# Reading a minibinder interface on TrbG/VirB9

The target was a TrbG/VirB9 family P-type conjugative transfer protein from Ferrovum. The modeled site spanned strands, loops and short helical stretches, mixing hydrophobic and charged side chains.

Target sequence: MFPWSGVMAMGWARAGWCLCALLLTQAADSDPVGPTRTQVQVYDSEVPTEILTVPGVPTDLQLAPHEKITGLALGDTLQWRVEELPGHLFLKPLRPDLFTAGTLVTNLRVYSLVLRSTTPQGPWVMRVRWILDEEKSLSSPSGKTIHLFSLIPRRVHTHYTIKGDAEFRPLEVFDDGRFTWIDMGHPQVLPAVFMVDAEGSRLVNYLLHPPYFVVQRLMPRFLLKLGGTEVEVINPDYGKSSEAQGEVPEQKP

The binder was a 67-residue minibinder with three helices.

Starting sequence: SSPAVDALEEELIRTFARDPEEQKRQIRRKLKELEASGDDSEEAKEKRALLIRLTAAFVELMELLNQ

Predicted complex (target, then binder):
Amino acid sequence: MFPWSGVMAMGWARAGWCLCALLLTQAADSDPVGPTRTQVQVYDSEVPTEILTVPGVPTDLQLAPHEKITGLALGDTLQWRVEELPGHLFLKPLRPDLFTAGTLVTNLRVYSLVLRSTTPQGPWVMRVRWILDEEKSLSSPSGKTIHLFSLIPRRVHTHYTIKGDAEFRPLEVFDDGRFTWIDMGHPQVLPAVFMVDAEGSRLVNYLLHPPYFVVQRLMPRFLLKLGGTEVEVINPDYGKSSEAQGEVPEQKP
Amino acid sequence: SSPAVDALEEELIRTFARDPEEQKRQIRRKLKELEASGDDSEEAKEKRALLIRLTAAFVELMELLNQ
């Protein structure tokens, strides 16, 4: 077995100050955690996952799909309740101000855990997910693995023409080869989006992600309309190969 | 991609977990800073492309996590 200390040293040097920022995900301003009380941590076999818990709440450690627990060792087995379900390990402290360490062994990897308990007013979490290894994926409650790098589009296309003057004129438009992203700046209004193609004009739905509107398709032309005012957006590269759209020619495997 | 762009990507992914909405806003601020700088070097173009790609990924991830 190659020495584990060698792997530890090599893994830490690349992202020293960045790793400190990730390890301090609870080191926010005045807020303890986000509104979902979900902790997401990059998996690193050399770095323990510190988990803040509270009595009365079973914290759900969510594993990858088909990941099976093969062993769990806690330093304190008396003050911590544990329940294993497929893809989940639930942990609950019996009282506040507890500390223990543990090792969770699965068929895929080893998790080093540091468990603490706090009060209901503290920064406790309901669930823990890991960004996994080379694909940078997340475990999910449905048992699906969310592959973070598969969400990152390989290419973006920004060559759009915007015509018209209106309060809701986009600052920028781009696409990722699947979805059209419309940067509205500080939108105070929600214009309708009409796709225009050879078949005519039709209303399309969009997601609101301020400052963006996200249309889940590519469009050769679209109109933003509100009242009697409109703005036209044109993709002059529509229907051309991805190489013609200025994308990097190297493809993912 | 350059080592600086690779480091930026890793940093942004690693800080996502705390507050995805704040990370989206920070990425947008970095985009606007690049535009304001007037830097048109190849490194700046790579950083801009990366920030746009990460914006798309983080929004999709927030959709998946909130299901």
């Amino acid at each position: 077995m190659f020495p584990w200390s060698g792997v530890m040293a090599m893994g830490w040097a690349r992202a020293g100050w960045c790793l400190c920022a990730l390890l301090l995900t609870q080191a926010a301003d005045s807020d303890p955690v986000g509104p979902t009380r979900t902790q997401v941590q990059v998996y690193d076999s050399e770095v323990p996952t510190e988990i803040l818990t509270v009595p009365g709440v079973p914290t759900d450690l969510q594993l990858a799909p088909h990941e099976k627990i093969t062993g769990l060792a806690l330093g304190d087995t008396l003050q911590w309740r544990v329940e294993e379900l497929p893809g989940h390990l639930f942990l609950k402290p019996l009282r506040p101000d507890l500390f223990t360490a543990g090792t969770l062994v699965t068929n895929l990897r080893v998790y080093s855990l540091v468990l603490r308990s706090t009060t209901p007013q503290g920064p406790w979490v309901m669930r823990v997910r890991w960004i996994l290894d080379e694909e940078k994926s997340l475990s999910s409650p449905s048992g699906k693995t969310i592959h973070l790098f598969s969400l990152i589009p390989r290419r973006v296309h920004t060559h759009y023409t915007i015509k018209g003057d209106a309060e809701f004129r986009p600052l920028e438009v781009f696409d990722d080869g699947r979805f059209t992203w419309i940067d509205m700046g500080h939108p105070q209004v929600l214009p309708a989006v009409f796709m225009v193609d050879a078949e005519g004009s039709r209303l399309v739905n969009y997601l609101l992600h301020p400052p963006y509107f996200v249309v889940q398709r590519l469009m050769p032309r679209f109109l933003l309309k509100l009242g009697g005012t409109e703005v036209e957006v044109i993709n002059p590269d529509y229907g051309k190969s991805s190489e013609a759209q200025g994308e990097v020619p190297e493809q993912k495997p | 991609s350059s080592p600086a762009v690779d480091a930026l990507e890793e940093e942004l992914i690693r800080t996502f977990a705390r507050d995805p909405e704040e990370q989206k806003r920070q990425i947008r601020r970095k985009l606007k800073e690049l535009e304001a700088s007037g830097d048109d070097s190849e490194e700046a173009k790579e950083k801009r492309a990366l920030l746009i790609r990460l914006t798309a990924a983080f929004v999709e991830l927030m959709e998946l996590l909130n299901q």

All structures and outcomes were computed, with predictions rather than experiments deciding each comparison. In each round, a script made substitutions in the running best, and they were carried forward only if the variant ranked higher. Below, target residues are labeled as such, and all others belong to the binder.

## Along helices 2 and 3

Round 1 tried E35->R + R48->H, in helices 2 and 3 respectively. The starting design could not be placed reliably on the target, so the old contacts were unknown. The modeled complex suggested that the pair tightened binding, and it became the running best. R35 formed salt bridges with target E172 and D183, while H48 hydrogen-bonded to target E172. Swapping a negative charge for a positive one plausibly suited this acidic patch, though neither substitution was tested alone.

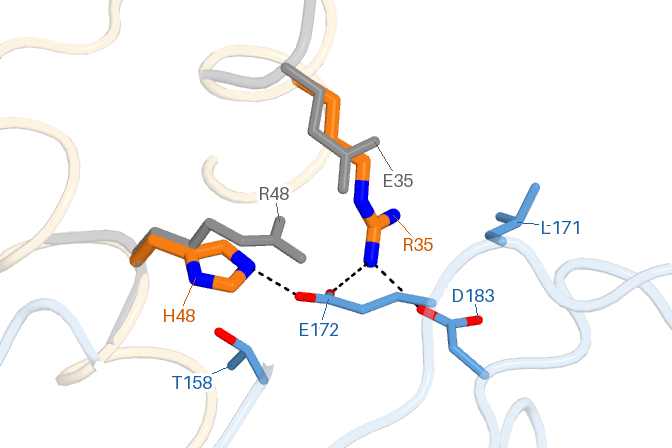
E35->R + R48->H near target E172 and D183, with the old binder laid onto the new pose, old side chains gray, new ones orange and target residues blue. Each close-up shows one of several predicted models, with close polar atoms joined by dashes; the text goes by what most predictions agree on, which may be fewer bonds.

Round 2 combined E21->V in helix 2 with L65->M in helix 3, where neither original residue had a consistent target contact. With these substitutions, the binder was predicted to bind less strongly, and both were dropped. The new residues found no consistent partners either, but the binder adopted a different pose. The contacts did not explain the loss.

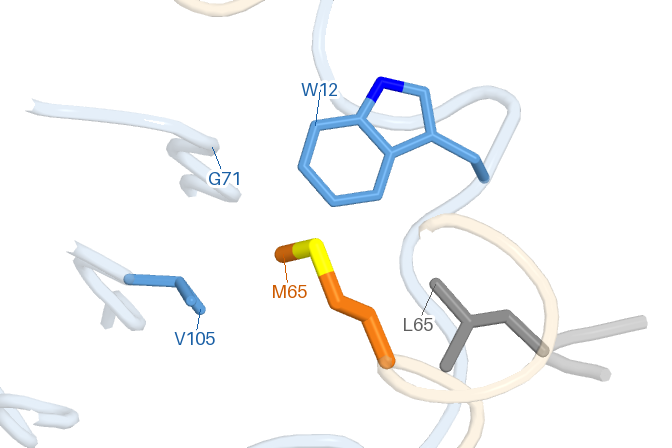
L65->M near target W12, G71 and V105, with the old binder laid onto the new pose.

Round 3 made I52->L in helix 3, where isoleucine rested against target V156 and F174. Here the substitution raised predicted binding by a large margin and was kept. Leucine had the same partners, but the pose shifted and A56 met target P153. Leucine branches farther from the backbone and generally suits helices better, so it may have let this helix settle more comfortably onto the hydrophobic patch.

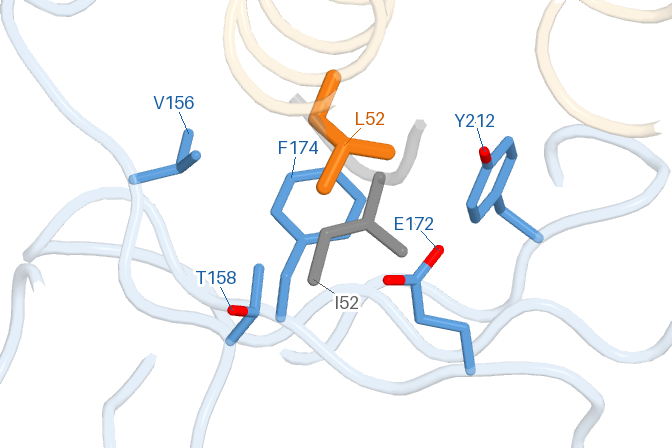
I52->L beside target V156, F174 and Y212.

Round 4 tested K45->R in helix 3, at a lysine that only grazed target V248. Predicted binding stayed about where it was, so K45 remained. Arginine had no lasting contact, and a shift in pose separated A56 from target P153. Exchanging positive side chains at the fringe apparently mattered little.

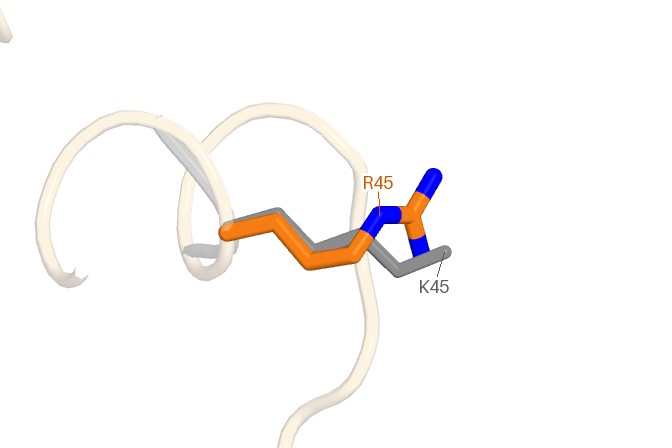
K45->R, with no target residue close enough to draw.

Round 5 introduced T55->K in helix 3, where threonine lay against target Y212. The model suggested that this greatly loosened binding compared with the running best, and it was discarded. The variant could no longer be placed with confidence, leaving no new contacts to read. A long, charged lysine may have fitted poorly where compact threonine had met an aromatic ring.

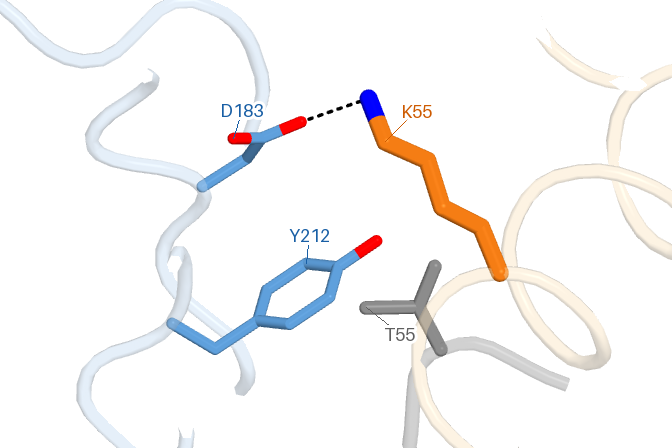
T55->K near target D183 and Y212.

## The C-terminal half of helix 3

Round 6 tried L61->A, at a leucine that packed against target I146 and L151. Edited this way, the binder was expected to bind more strongly, and A61 joined the running best. Alanine only brushed target I146, L148 and L151, but the pose shifted and L65 reached target L138. Removing bulk may have let the surrounding helix sit better, even at the cost of some local hydrophobic packing.

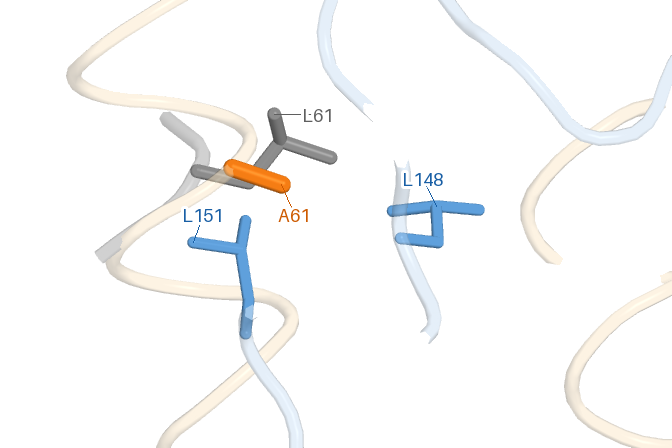
L61->A near target L148 and L151, with the two binders overlaid.

Round 7 made F58->H, replacing a phenylalanine in light contact with target L148. Here the substitution raised computed binding and was carried forward. Histidine touched the same residue just as lightly, so the contacts offered no explanation. One possibility is that a smaller, more polar ring suited a position the target hardly covered.

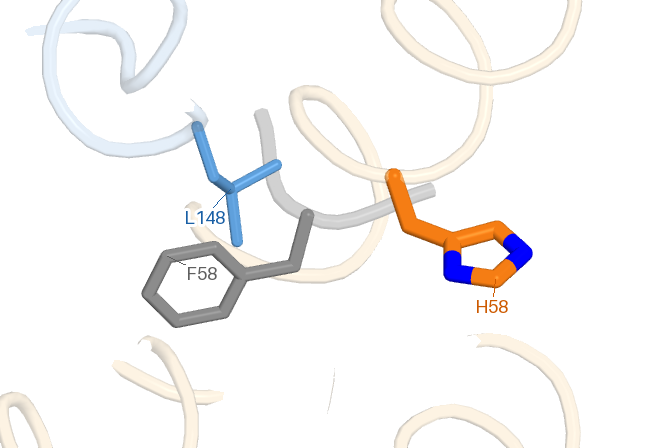
F58->H beside target L148.

Round 8 tested E63->Q, where glutamate both hydrogen-bonded to and leaned on target H209. Modeled binding essentially stayed put, and E63 was retained. Glutamine preserved both interactions, while T55 gained contact with target W181. A similarly sized amide served about as well, suggesting that the negative charge was dispensable.

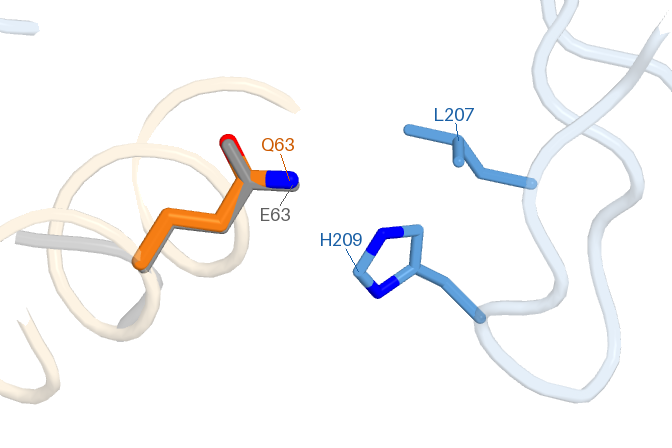
E63->Q near target L207 and H209, with the two binders overlaid.

## Helix 1 and the middle of helix 3

Round 9 tried E9->Q + A56->V. In helix 1, E9 skimmed target I152, while A56 in helix 3 sat against target P153 and W181. The modeled complex suggested no real change in binding, and neither substitution was kept. Q9 grazed target F149 and I152, V56 added target F174 and D176 to its partners, and A17 lost target S137. Valine's wider reach brought no evident benefit, although the two substitutions could have offset each other.

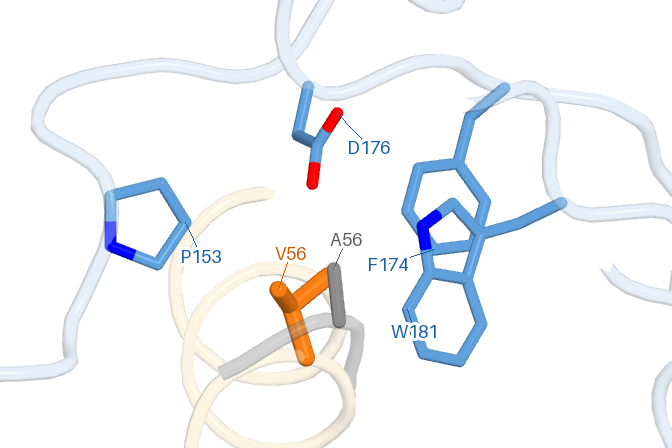
A56->V among target P153, F174, D176 and W181.

Round 10 made E10->D in helix 1, shortening a side chain that formed a salt bridge with target K136. With this substitution, the binder was predicted to bind about as strongly, so E10 stayed. Aspartate maintained the bridge, probably because the flexible lysine could accommodate a shorter partner.

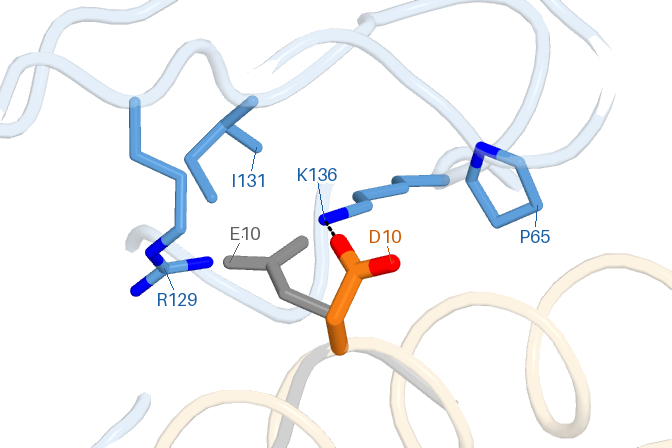
E10->D near target I131 and K136, with the two binders overlaid.

Round 11 introduced R53->L in helix 3. Arginine lay along the target loop from I152 through V156 and hydrogen-bonded to the backbone of target P153 and R154. Here the substitution lowered predicted binding and was rejected. Leucine touched only target R154 and V156, without the hydrogen bonds.

The pose shifted too. F16 and L54 gained target F149 and T55 gained target W181, while I13 lost target K136 and I152 and F16 lost target L138. The new packing apparently could not replace arginine's reach and its hold on the loop's backbone.

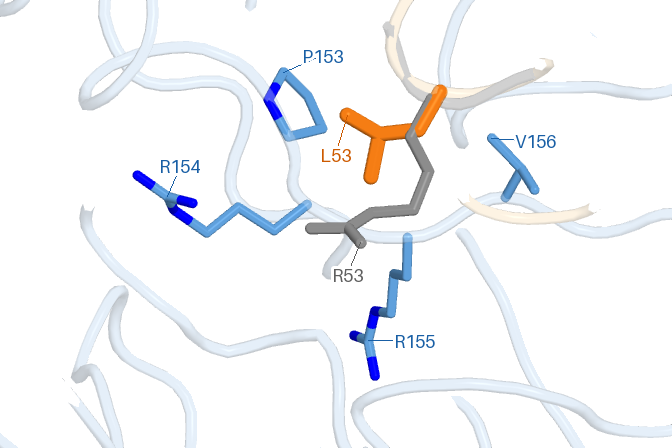
R53->L beside target P153, R154, R155 and V156, with the two binders overlaid.

## Around target I146, L148 and L151

Round 12 tested L64->K in helix 3. Leucine nestled against target I146 and L151 and had a backbone hydrogen bond with target K144. Computed binding stayed roughly level, and L64 remained. Lysine kept the packing, presumably through the hydrocarbon part of its side chain, although the hydrogen bond disappeared, as did A17's contact with target S137.

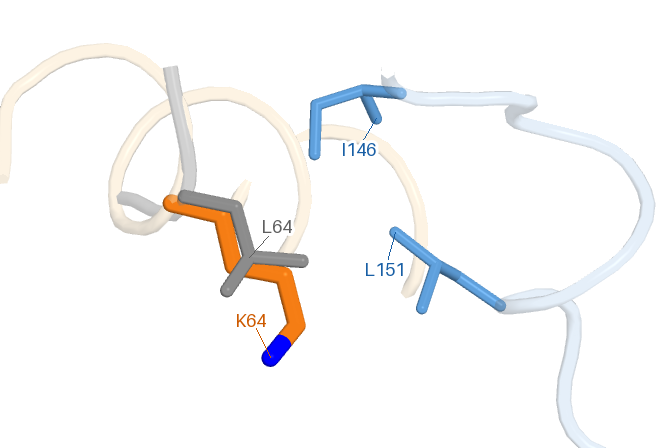
L64->K near target I146 and L151, with the two binders overlaid.

Round 13 made Q23->N in helix 2, where glutamine just reached target L148. The model suggested that this loosened binding relative to the running best, so it was set aside. The shorter asparagine had no stable contact. The pose moved, with A17 losing target K136 and S137 and P20 losing target L138. Glutamine may have helped position the binder more than its light contact implied.

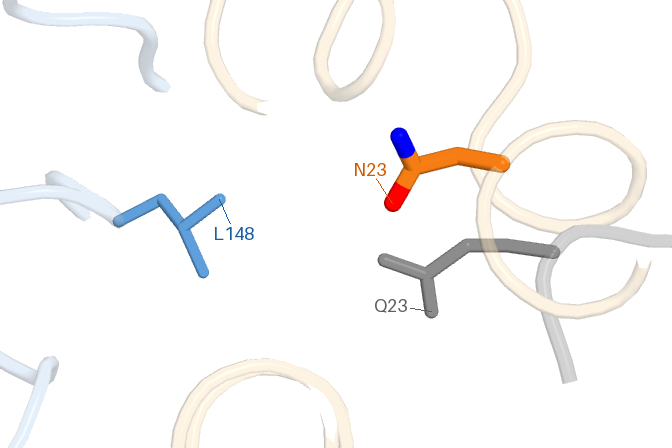
Q23->N near target L148.

Round 14 tried I13->L + E60->F. I13 in helix 1 contacted target K136, F149 and I152, while E60 in helix 3 rested on target L151. So edited, the binder was expected to bind about as strongly, and the pair was not adopted. L13 switched to target L148, and F60 touched target L151, F179 and W181. Meanwhile, F16 lost target L138, and A17 lost target K136 and S137. Added aromatic packing may have balanced the losses along helix 1.

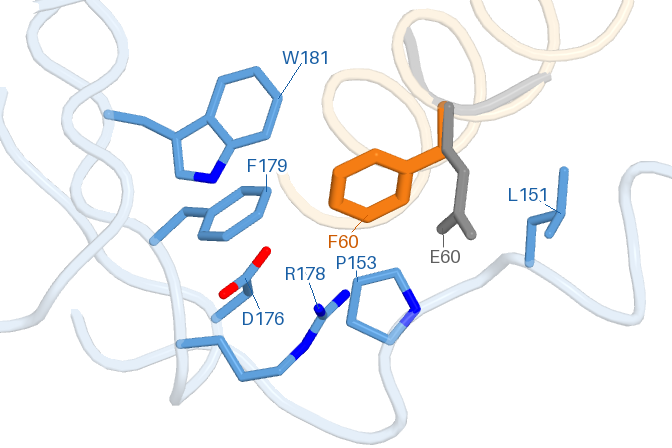
E60->F near target L151, F179 and W181, with the two binders overlaid.

## Near target K136 and R178

Round 15 made E10->R, reversing the charge of the helix 1 residue paired with target K136. Predicted binding stayed about the same, and the running best stood. Arginine merely brushed target E134, and the salt bridge was gone. I13's contact with target K136 and L64's backbone hydrogen bond with target K144 also vanished. Together with the aspartate variant, this suggested that the bridge contributed little.

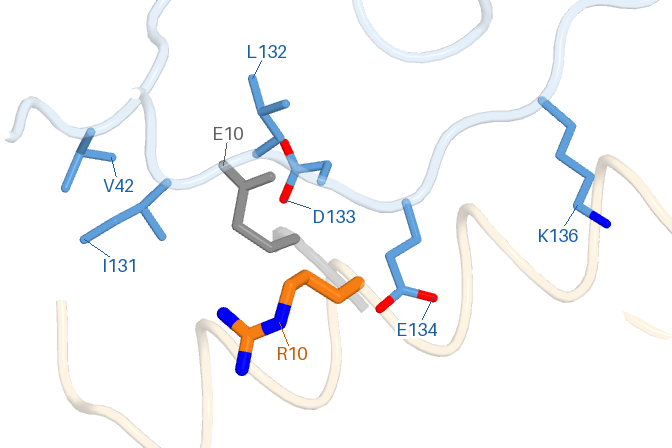
E10->R near target E134 and K136.

Round 16 tested A17->G in helix 1, removing a methyl group from a residue that met target K136 and S137. The modeled complex suggested essentially unchanged binding, so A17 stayed. Glycine grazed target L138, and L65 gained target S139. Again, I13 lost target K136 and L64 lost its hydrogen bond with target K144. Alanine's packing seemed dispensable here.

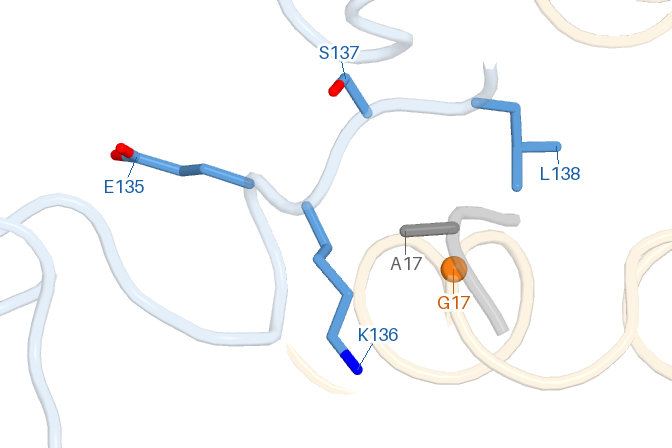
A17->G beside target K136, S137 and L138.

Round 17 introduced E60->D in helix 3, where glutamate lay against target L151. Here the substitution kept predicted binding about steady and was not carried forward. Aspartate exchanged that packing for a salt bridge with target R178, perhaps trading one modest interaction for another.

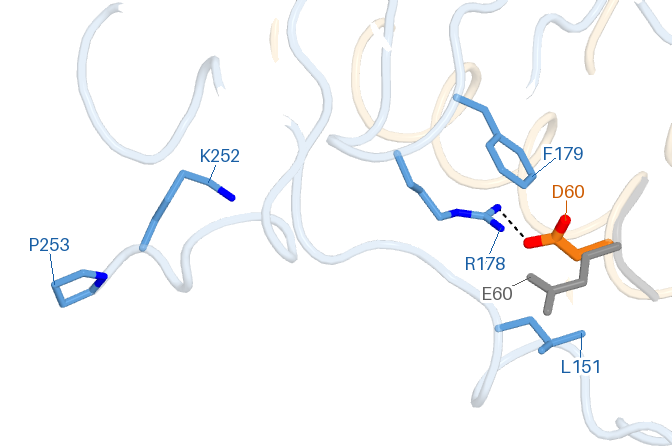
E60->D near target L151, R178 and F179.

## The interface as a whole

The overall best was the variant from round 7, carrying E35->R + R48->H + I52->L + F58->H + L61->A. It ranked far above the start in predicted binding, and its interface was modeled with confidence.

Final sequence: SSPAVDALEEELIRTFARDPEEQKRQIRRKLKELRASGDDSEEAKEKHALLLRLTAAHVEAMELLNQ

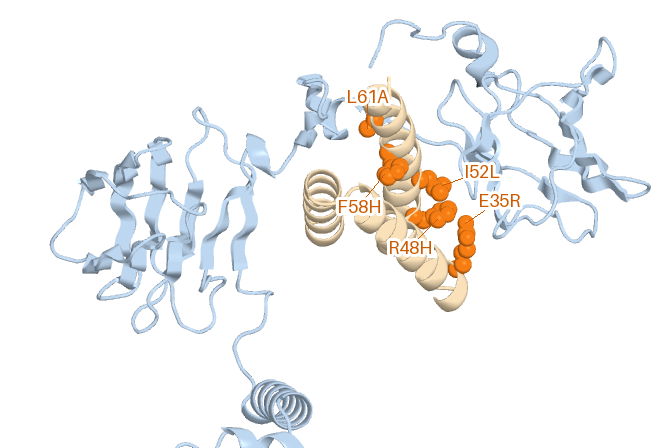
The whole final complex, with the target pale blue, the binder pale orange and side chains that differ from the start as orange spheres.

The predictions favored a binder anchored by the middle of helix 3. That meant leucine rather than isoleucine at position 52 against target V156 and F174, arginine at 53 to hold the target loop's backbone, and compact threonine at 55 against target Y212. R35 and H48, favored as a pair, supplied positive charge and hydrogen bonding at the acidic patch of target E172 and D183.

Near target L148 and L151, the predictions preferred alanine at 61 and histidine at 58 over larger hydrophobic residues. They tolerated the alternatives tried at binder positions 10, 17, 45, 60, 63 and 64, where gaining or losing a contact was a poor guide to the outcome. They argued against lysine at 55 most strongly, and also against leucine at 53, shortening Q23 to asparagine, and the combination E21->V + L65->M.